# Fitting a helical minibinder to ribosomal protein bL19

This site on bacterial large ribosomal subunit protein bL19 mixes nonpolar side chains with charged ones. A binder has to cover the former without stranding the latter away from water or a partner.

Target sequence: MDHLVKIIEKKYEKKEIPDFRPGDTVRVHVKVIEGDRERTQVFEGIVIAKRGSGINKTFTVRRIGSHGVGVERIFPVHSPVVEKIEVVRKGKVRRAKLYYLRNVRGKIRIKERRD

Starting binder, 65 residues: GEEEEEEELLIMLFFIIAWYLLDEFYEEVGGMEISDKEYEKIQKRIFRIALRIAEAIVEIIRENQ

The two are predicted to dock like this:
């Protein structure tokens, strides 16, 4: 058995992750390499799913891109290239998975929560 | 010593590779509904593959010194 995975989990799991839920709008600050340079890209959208556990924990963010096309990305919570996660708006939802948002045309109607 | 620097390189490579593979996986299956159980199974496989690739890269670097 490879104990390296256990060491990685104990050493590199982040402790300062904001408390975010499906339905929240977040800004994910991602370190990207463009040629020989390192830059921060921001991906802002609605969290539609959280999956996995431990070091494998991920979340999916959906936004509407250019020409009205939906764009989704999966982010590993504990990846060092995910520099920062900001909660911009707290959304009130009744479901843990919001895949129905893929079929919504027009404005997404998620009420704000205050907890 | 130098073992700590290799470990940090290994972990950085692991996350970069895992992120790339997971992003590709999502693009390939983005419109499909996959159960949480199947998603976790594939995700764990992707992380395991990423770790093995990172280990191979670190070993190649070490052998070329």
């Amino acid at each position: 058995m490879d104990h390296l995975v256990k060491i990685i989990e104990k050493k590199y799991e982040k402790k300062e992750i904001p408390d975010f839920r499906p339905g929240d709008t977040v800004r994910v600050h991602v370190k990207v390499i463009e040629g020989d340079r390192e830059r921060t890209q921001v991906f802002e959208g609605i969290v539609i799913a959280k999956r996995g556990s431990g070091i494998n924990k991920t979340f999916t963010v959906r936004r509407i891109g250019s020409h009205g096309v939906g764009v989704e990305r999966i982010f590993p919570v504990h990846s060092p290239v995910v520099e920062k996660i900001e909660v911009v708006r707290k959304g009130k939802v009744r479901r843990a998975k919001l895949y129905y948002l893929r079929n919504v045309r027009g404005k997404i109607r998620i009420k704000e929560r205050r907890d | 010593g130098e073992e700590e620097e290799e470990e940090e390189l290994l972990i950085m490579l692991f996350f970069i590779i895992a992120w790339y593979l997971l992003d590709e996986f999502y693009e390939e299956v983005g419109g499909m509904e996959i159960s949480d159980k199947e998603y976790e199974k594939i995700q764990k496989r992707i992380f395991r593959i990423a770790l093995r690739i990172a280990e191979a890269i670190v070993e190649i670097i070490r052998e070329n010194q």

All structures and outcomes here are computed, and none rests on experiment. Each trial edits the running best, initially the starting design.

## Trial 1: W19V/D36Y

These edits shrink W19 in helix 1 and make D36 in helix 2 aromatic. The starting design has no reliable placement on the target, so its contacts are unknown. The mutant should bind less avidly than the running best. It also lacks a reliable placement, leaving the loss unexplained.

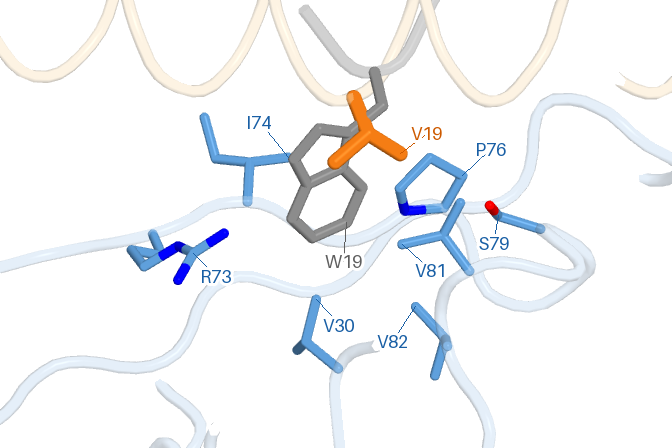
W19V near target F75's neighbours I74 and P76, with the old side chain gray, the new one orange and target residues blue. Only one of the repeated predictions is pictured each time, with dashes for its possible hydrogen bonds; a bond that most other predictions lack is treated as absent in the text.

## Trial 2: L22K/D23M

Helix 1 gains a positive charge at position 22 and loses a negative one at 23. L22K/D23M has essentially no effect on predicted binding. The docking remains too uncertain to interpret.

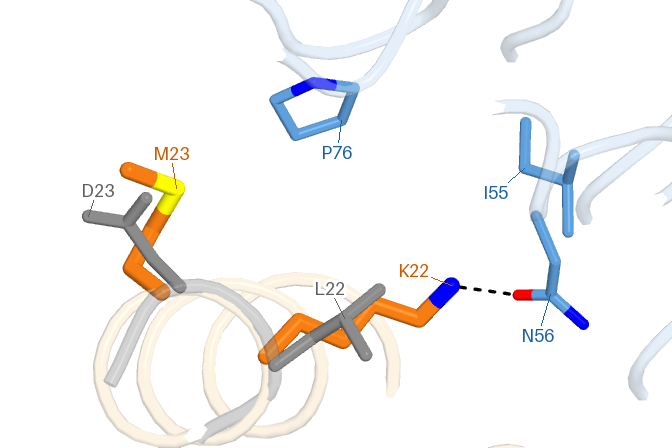
L22K/D23M near target I55, N56 and P76, with the old binder overlaid on the new pose.

## Trial 3: D36W

A bulky indole replaces the small carboxylate in helix 2. Variant D36W behaves in the model as a compromised binder. Lost charge or added bulk could be responsible, but no dependable structure distinguishes them.

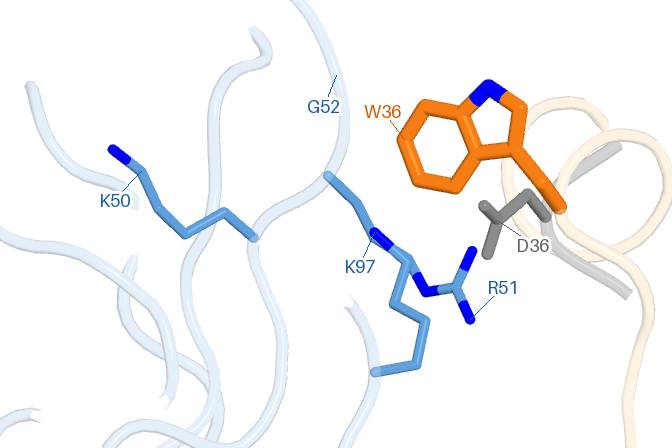
D36W beside target K50, R51 and K97.

## Trial 4: D36K/F47Y

Helix 2 is modified through a charge reversal at D36 and an added hydroxyl at F47, and predicted affinity falls. With contacts unresolved, neither edit can be singled out.

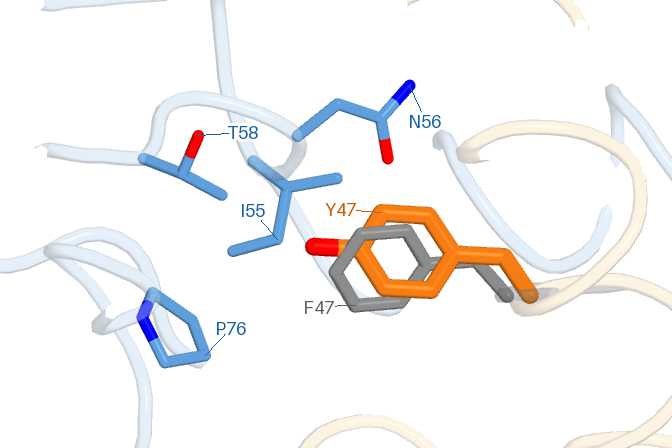
F47Y beside target N56, T58 and P76.

## Trial 5: Y26Q/D36K

The same reversal accompanies an amide in place of the Y26 ring in helix 1. Modelled binding, given Y26Q/D36K, drops. Placement is still uncertain, although every variant lacking D36 has so far fared worse, suggesting that the acid is useful.

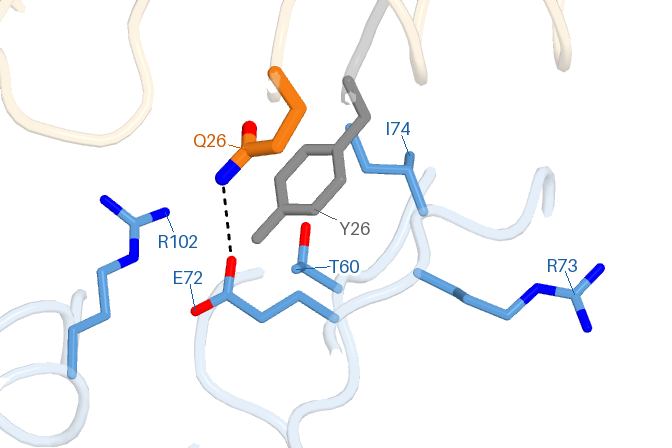
Y26Q near target E72, R73 and I74.

## Trial 6: L10V/Y26R

In helix 1, L10 shortens and Y26 becomes positively charged. The prediction for this variant is that it binds about the same. No trustworthy contacts emerge to explain why.

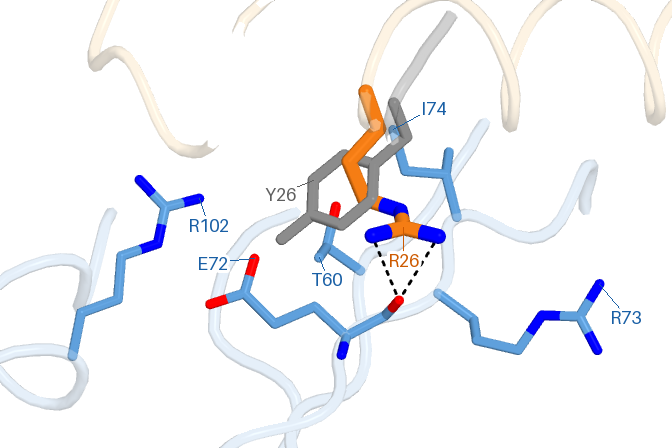
Y26R near target E72, I74 and R102.

## Trial 7: F15H

A smaller, polar ring replaces F15 in helix 1. The mutant should bind much as the running best does. Since neither docks convincingly, this says little about the position's role in a formed interface.

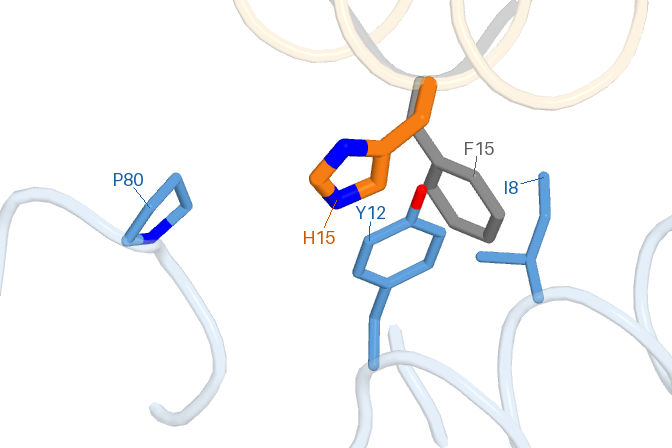
F15H near target I8, Y12 and P80, with the old binder overlaid on the new pose.

## Trial 8: I11L/W19D

Helix 1 receives a differently branched side chain at 11 and an acid at 19. I11L/W19D weakens predicted binding. Losing nonpolar surface at 19 would also fit trial 1, but both trials pair their edits and lack a settled pose.

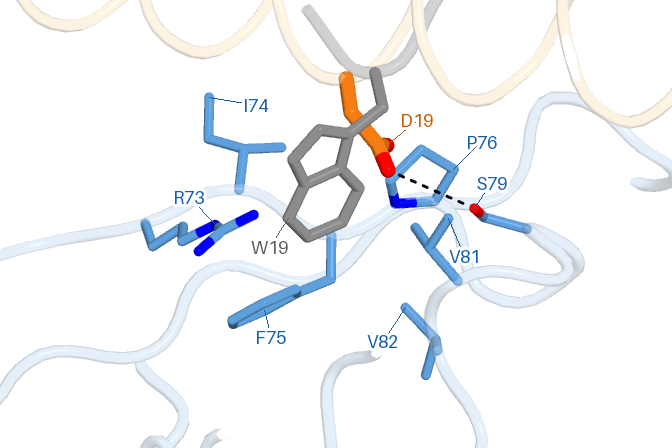
W19D near target F75, P76 and V81.

## Trial 9: L22I/Y39F

L22 in helix 1 becomes β-branched, and Y39 in helix 2 loses its hydroxyl. Variant L22I/Y39F behaves as a poorer binder in the prediction. There are no reliable contacts to supply a cause.

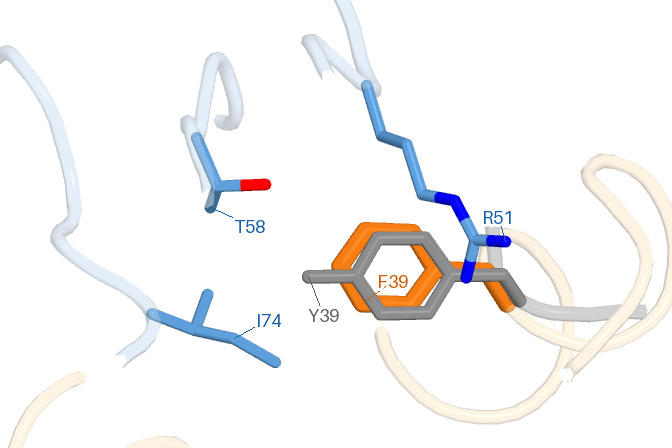
Y39F near target R51, T58 and I74.

## Trial 10: I16Y/Y39P

The binder is modified through a tyrosine in helix 1 and a proline in helix 2, and its computed affinity holds steady. This variant does take a defined position, with Y16 against target V81 and P39 against target R51. Proline's tendency to disrupt helices may offset any benefit. The starting design remains the running best.

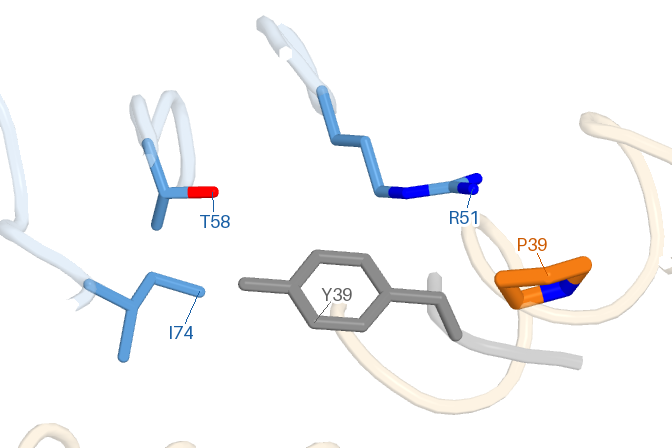
Y39P near target R51, T58 and I74.

## Trial 11: Y26Q/Q43E

Y26 in helix 1 becomes an amide and Q43 in helix 2 an acid; neither original residue has assignable contacts. Predicted binding, given Y26Q/Q43E, rises sharply, and both edits are carried forward.

The binder now docks clearly. Q26 hydrogen-bonds to target E72 and rests against target I74, while E43 forms a salt bridge with target R51 and a hydrogen bond to target T58. A polar anchor on each helix plausibly fixes the orientation. Neither edit is isolated, since the earlier Y26Q variant also carries D36K.

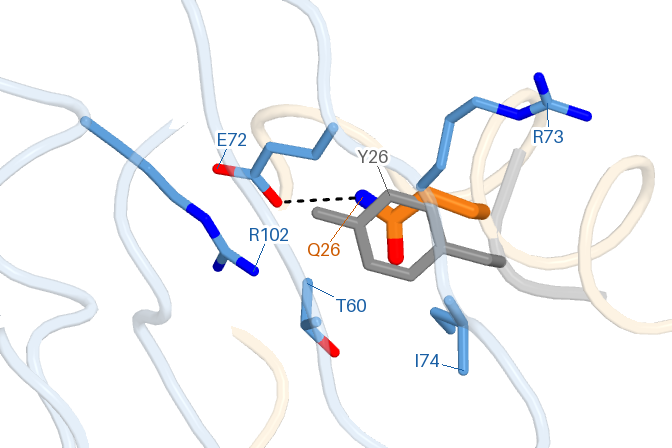
Y26Q beside target T60, E72 and I74.

## Trial 12: E7V/D23K

These edits remove two helix 1 acids: E7, which pairs with target K11 and touches target Y12, and D23, which pairs with target R73. The upshot is a variant predicted to bind far worse. Its placement becomes uncertain. Neither salt bridge can survive, and K23 may repel target R73, though each edit's share is unknown.

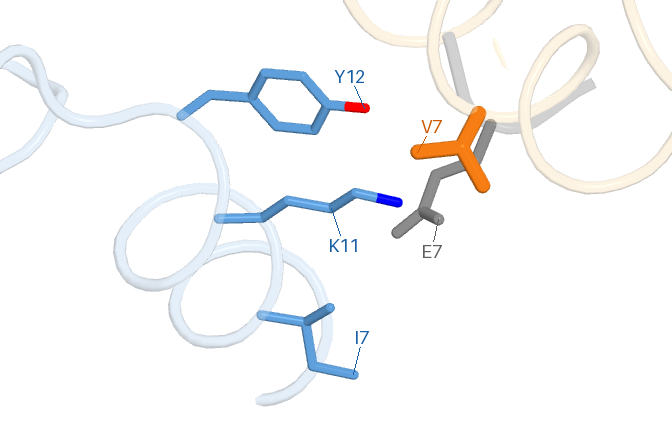
E7V beside target I7, K11 and Y12.

## Trial 13: D36E/L51A

In helix 2, D36 lengthens and L51 shrinks. D36 touches target R51, forms a salt bridge with target K97 and hydrogen-bonds to target Y99; L51 lies against target M1 and L4. The mutant should bind about as well as the running best, which stays unchanged.

E36 keeps both polar bonds, whereas A51 only grazes its partners. Elsewhere, binder E7 and F14 gain contact with target I7 and I8 respectively, while binder F15 and E43 lose packing against target I55 and T58. These shifts may roughly cancel.

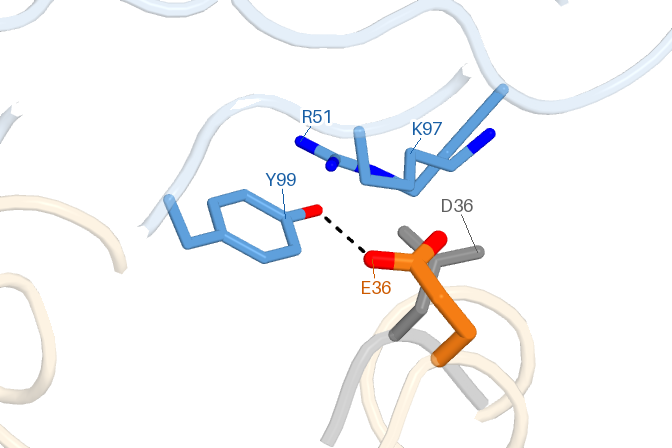
D36E beside target R51, K97 and Y99.

## Trial 14: F15Y

This edit adds a hydroxyl to F15, whose ring nestles among target I55, P76, H78, S79 and P80. F15Y greatly weakens predicted binding. The defined pose disappears, suggesting that this pocket poorly accommodates extra length or polarity.

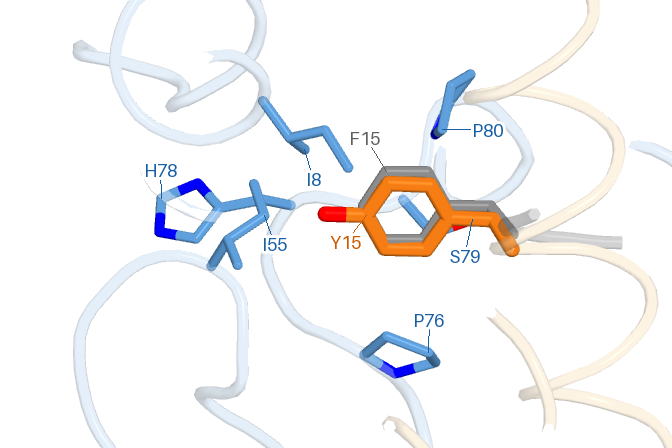
F15Y among target I55, P76, H78 and P80.

## Trial 15: W19M

A flexible thioether replaces W19, which touches target V30, R73, F75, P76 and V81. Variant W19M behaves as a much improved binder in the model and becomes the running best.

M19 retains target F75, P76 and V81, gives up V30 and R73, and reaches V82. Binder D36 also gains a salt bridge with target R51. Methionine may fit this nonpolar patch better than a rigid indole, letting the binder settle. Valine and aspartate lack its reach, though their trials involve second edits and an undocked design.

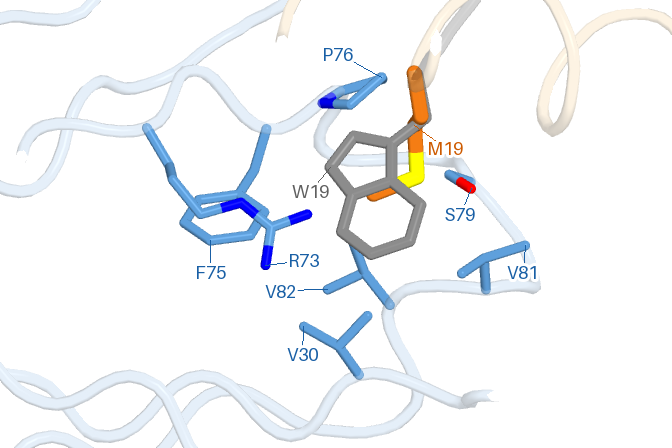
W19M among target F75, P76, V81 and V82.

## Trial 16: F15V

F15 still occupies the pocket lined by target I55, P76 and H78 through P80. The binder is modified through F15V, and its expected affinity falls steeply. No dependable pose remains. Valine probably leaves the pocket underfilled, and it also suits helices less well.

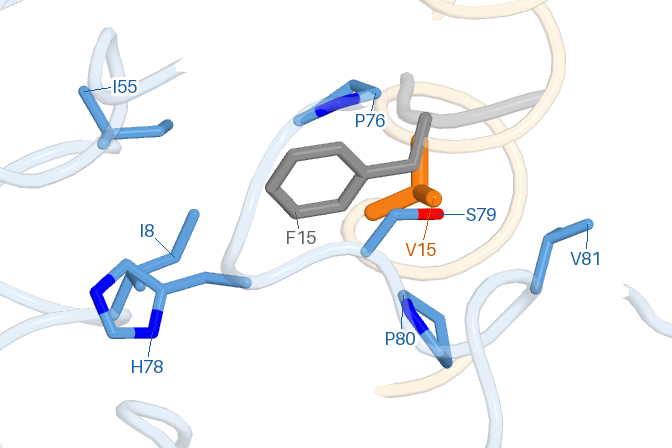
F15V near target I55, P76 and P80, with the variant overlaid on the earlier design's pose.

## Trial 17: I11V

This edit trims one carbon from I11, which leans on target I8 and Y12. Computed binding, given I11V, stays level, and the edit is not kept. V11 holds both partners, which may explain the tolerance. Binder F14 gains target I8 as binder F15 loses target I55.

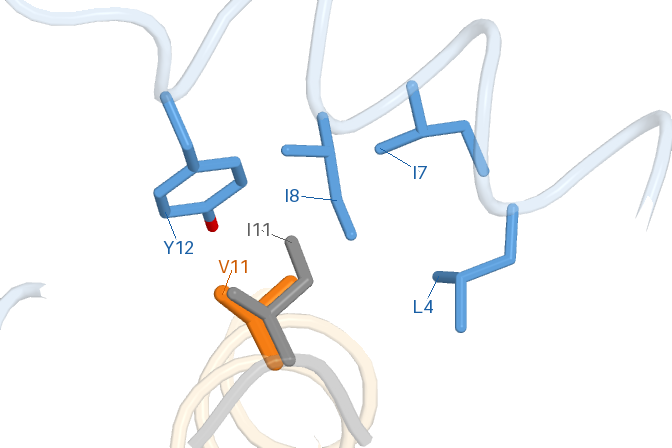
I11V beside target I8 and Y12.

## Trial 18: L22M/D36E

Both side chains lengthen. L22 rests on target I74 and P76, while D36 bridges target R51 and K97 and hydrogen-bonds to target Y99. The prediction here is that the variant binds worse.

M22 keeps leucine's partners and adds target T58, and E36 preserves the salt bridges and hydrogen bond, with packing shifted from target R51 to Y99. These contacts do not readily explain the loss. Ordering two more flexible side chains may carry a cost.

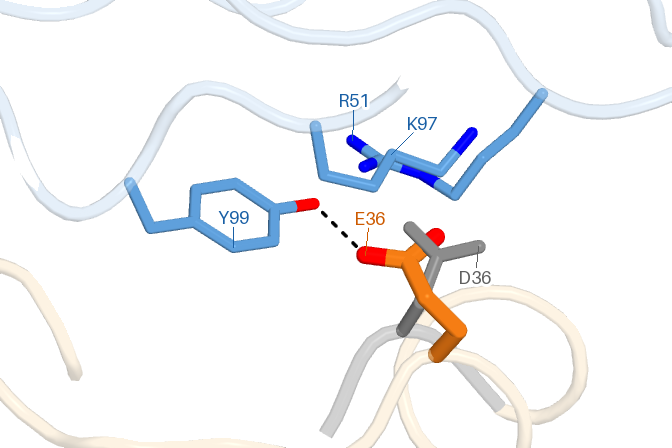
D36E among target R51, K97 and Y99.

## Trial 19: F15Y/L22M

These edits alter F15, in the pocket between target I55 and P80, and L22, on target I74 and P76. The mutant should bind far less avidly than the running best.

Y15 hydrogen-bonds to the backbone of target I55 but no longer packs against I55 or H78. M22 touches only target I74, and binder L51 leaves target M1. The new bond apparently cannot repay the lost packing. Trial 14 points toward F15Y as the main cause, although L22M may contribute.

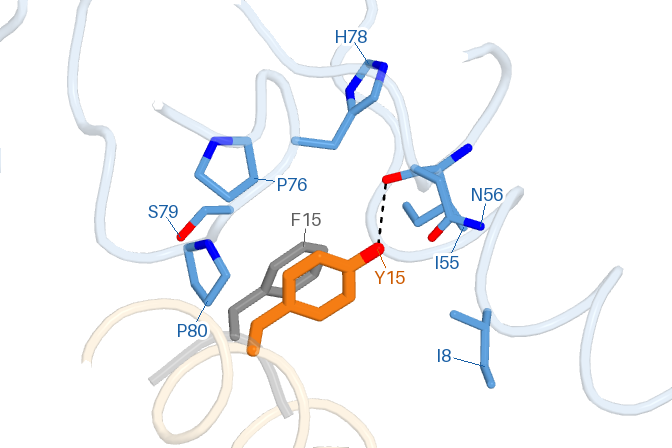
F15Y among target I55, P76, S79 and P80.

## The design with W19M/Y26Q/Q43E

The overall best carries W19M/Y26Q/Q43E. It has a confidently modelled interface and is predicted to bind far better than the start.

Final sequence: GEEEEEEELLIMLFFIIAMYLLDEFQEEVGGMEISDKEYEKIEKRIFRIALRIAEAIVEIIRENQ

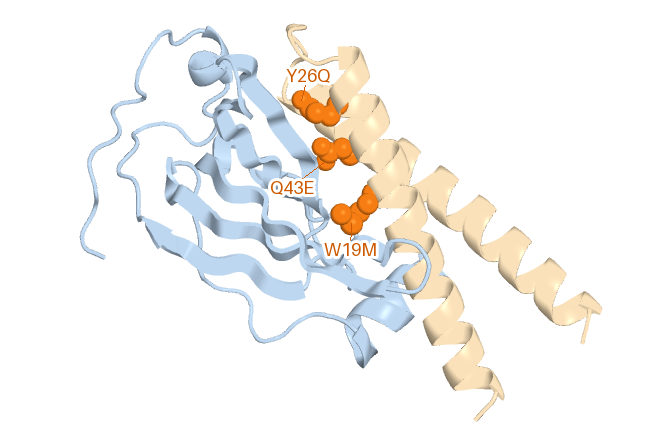
The final complex, with the target pale blue, the binder pale orange and the edited side chains as orange spheres.

## What bL19 wants from a binder

The predictions favor a closely fitted nonpolar centre around target P76, with phenylalanine at binder position 15 and methionine at 19. Binder L22 and F47 pack alongside, and position 11 covers target I8 and Y12 with either isoleucine or valine.

Around this centre, they favor acids facing the target's bases: binder E7 with target K11, D23 with R73, D36 with R51 and K97, and E43 with R51. Binder Q26 and Y39 add hydrogen bonds to target E72 and R102. Support for these polar roles comes mostly from modelled contacts and paired edits.

The predictions argue against tyrosine or valine at 15, tryptophan's bulk at 19, and removing or reversing the paired acids. Methionine at 22 is also suspect, though never tried alone. In these models, snug packing appears to be worth more than an extra hydrogen bond.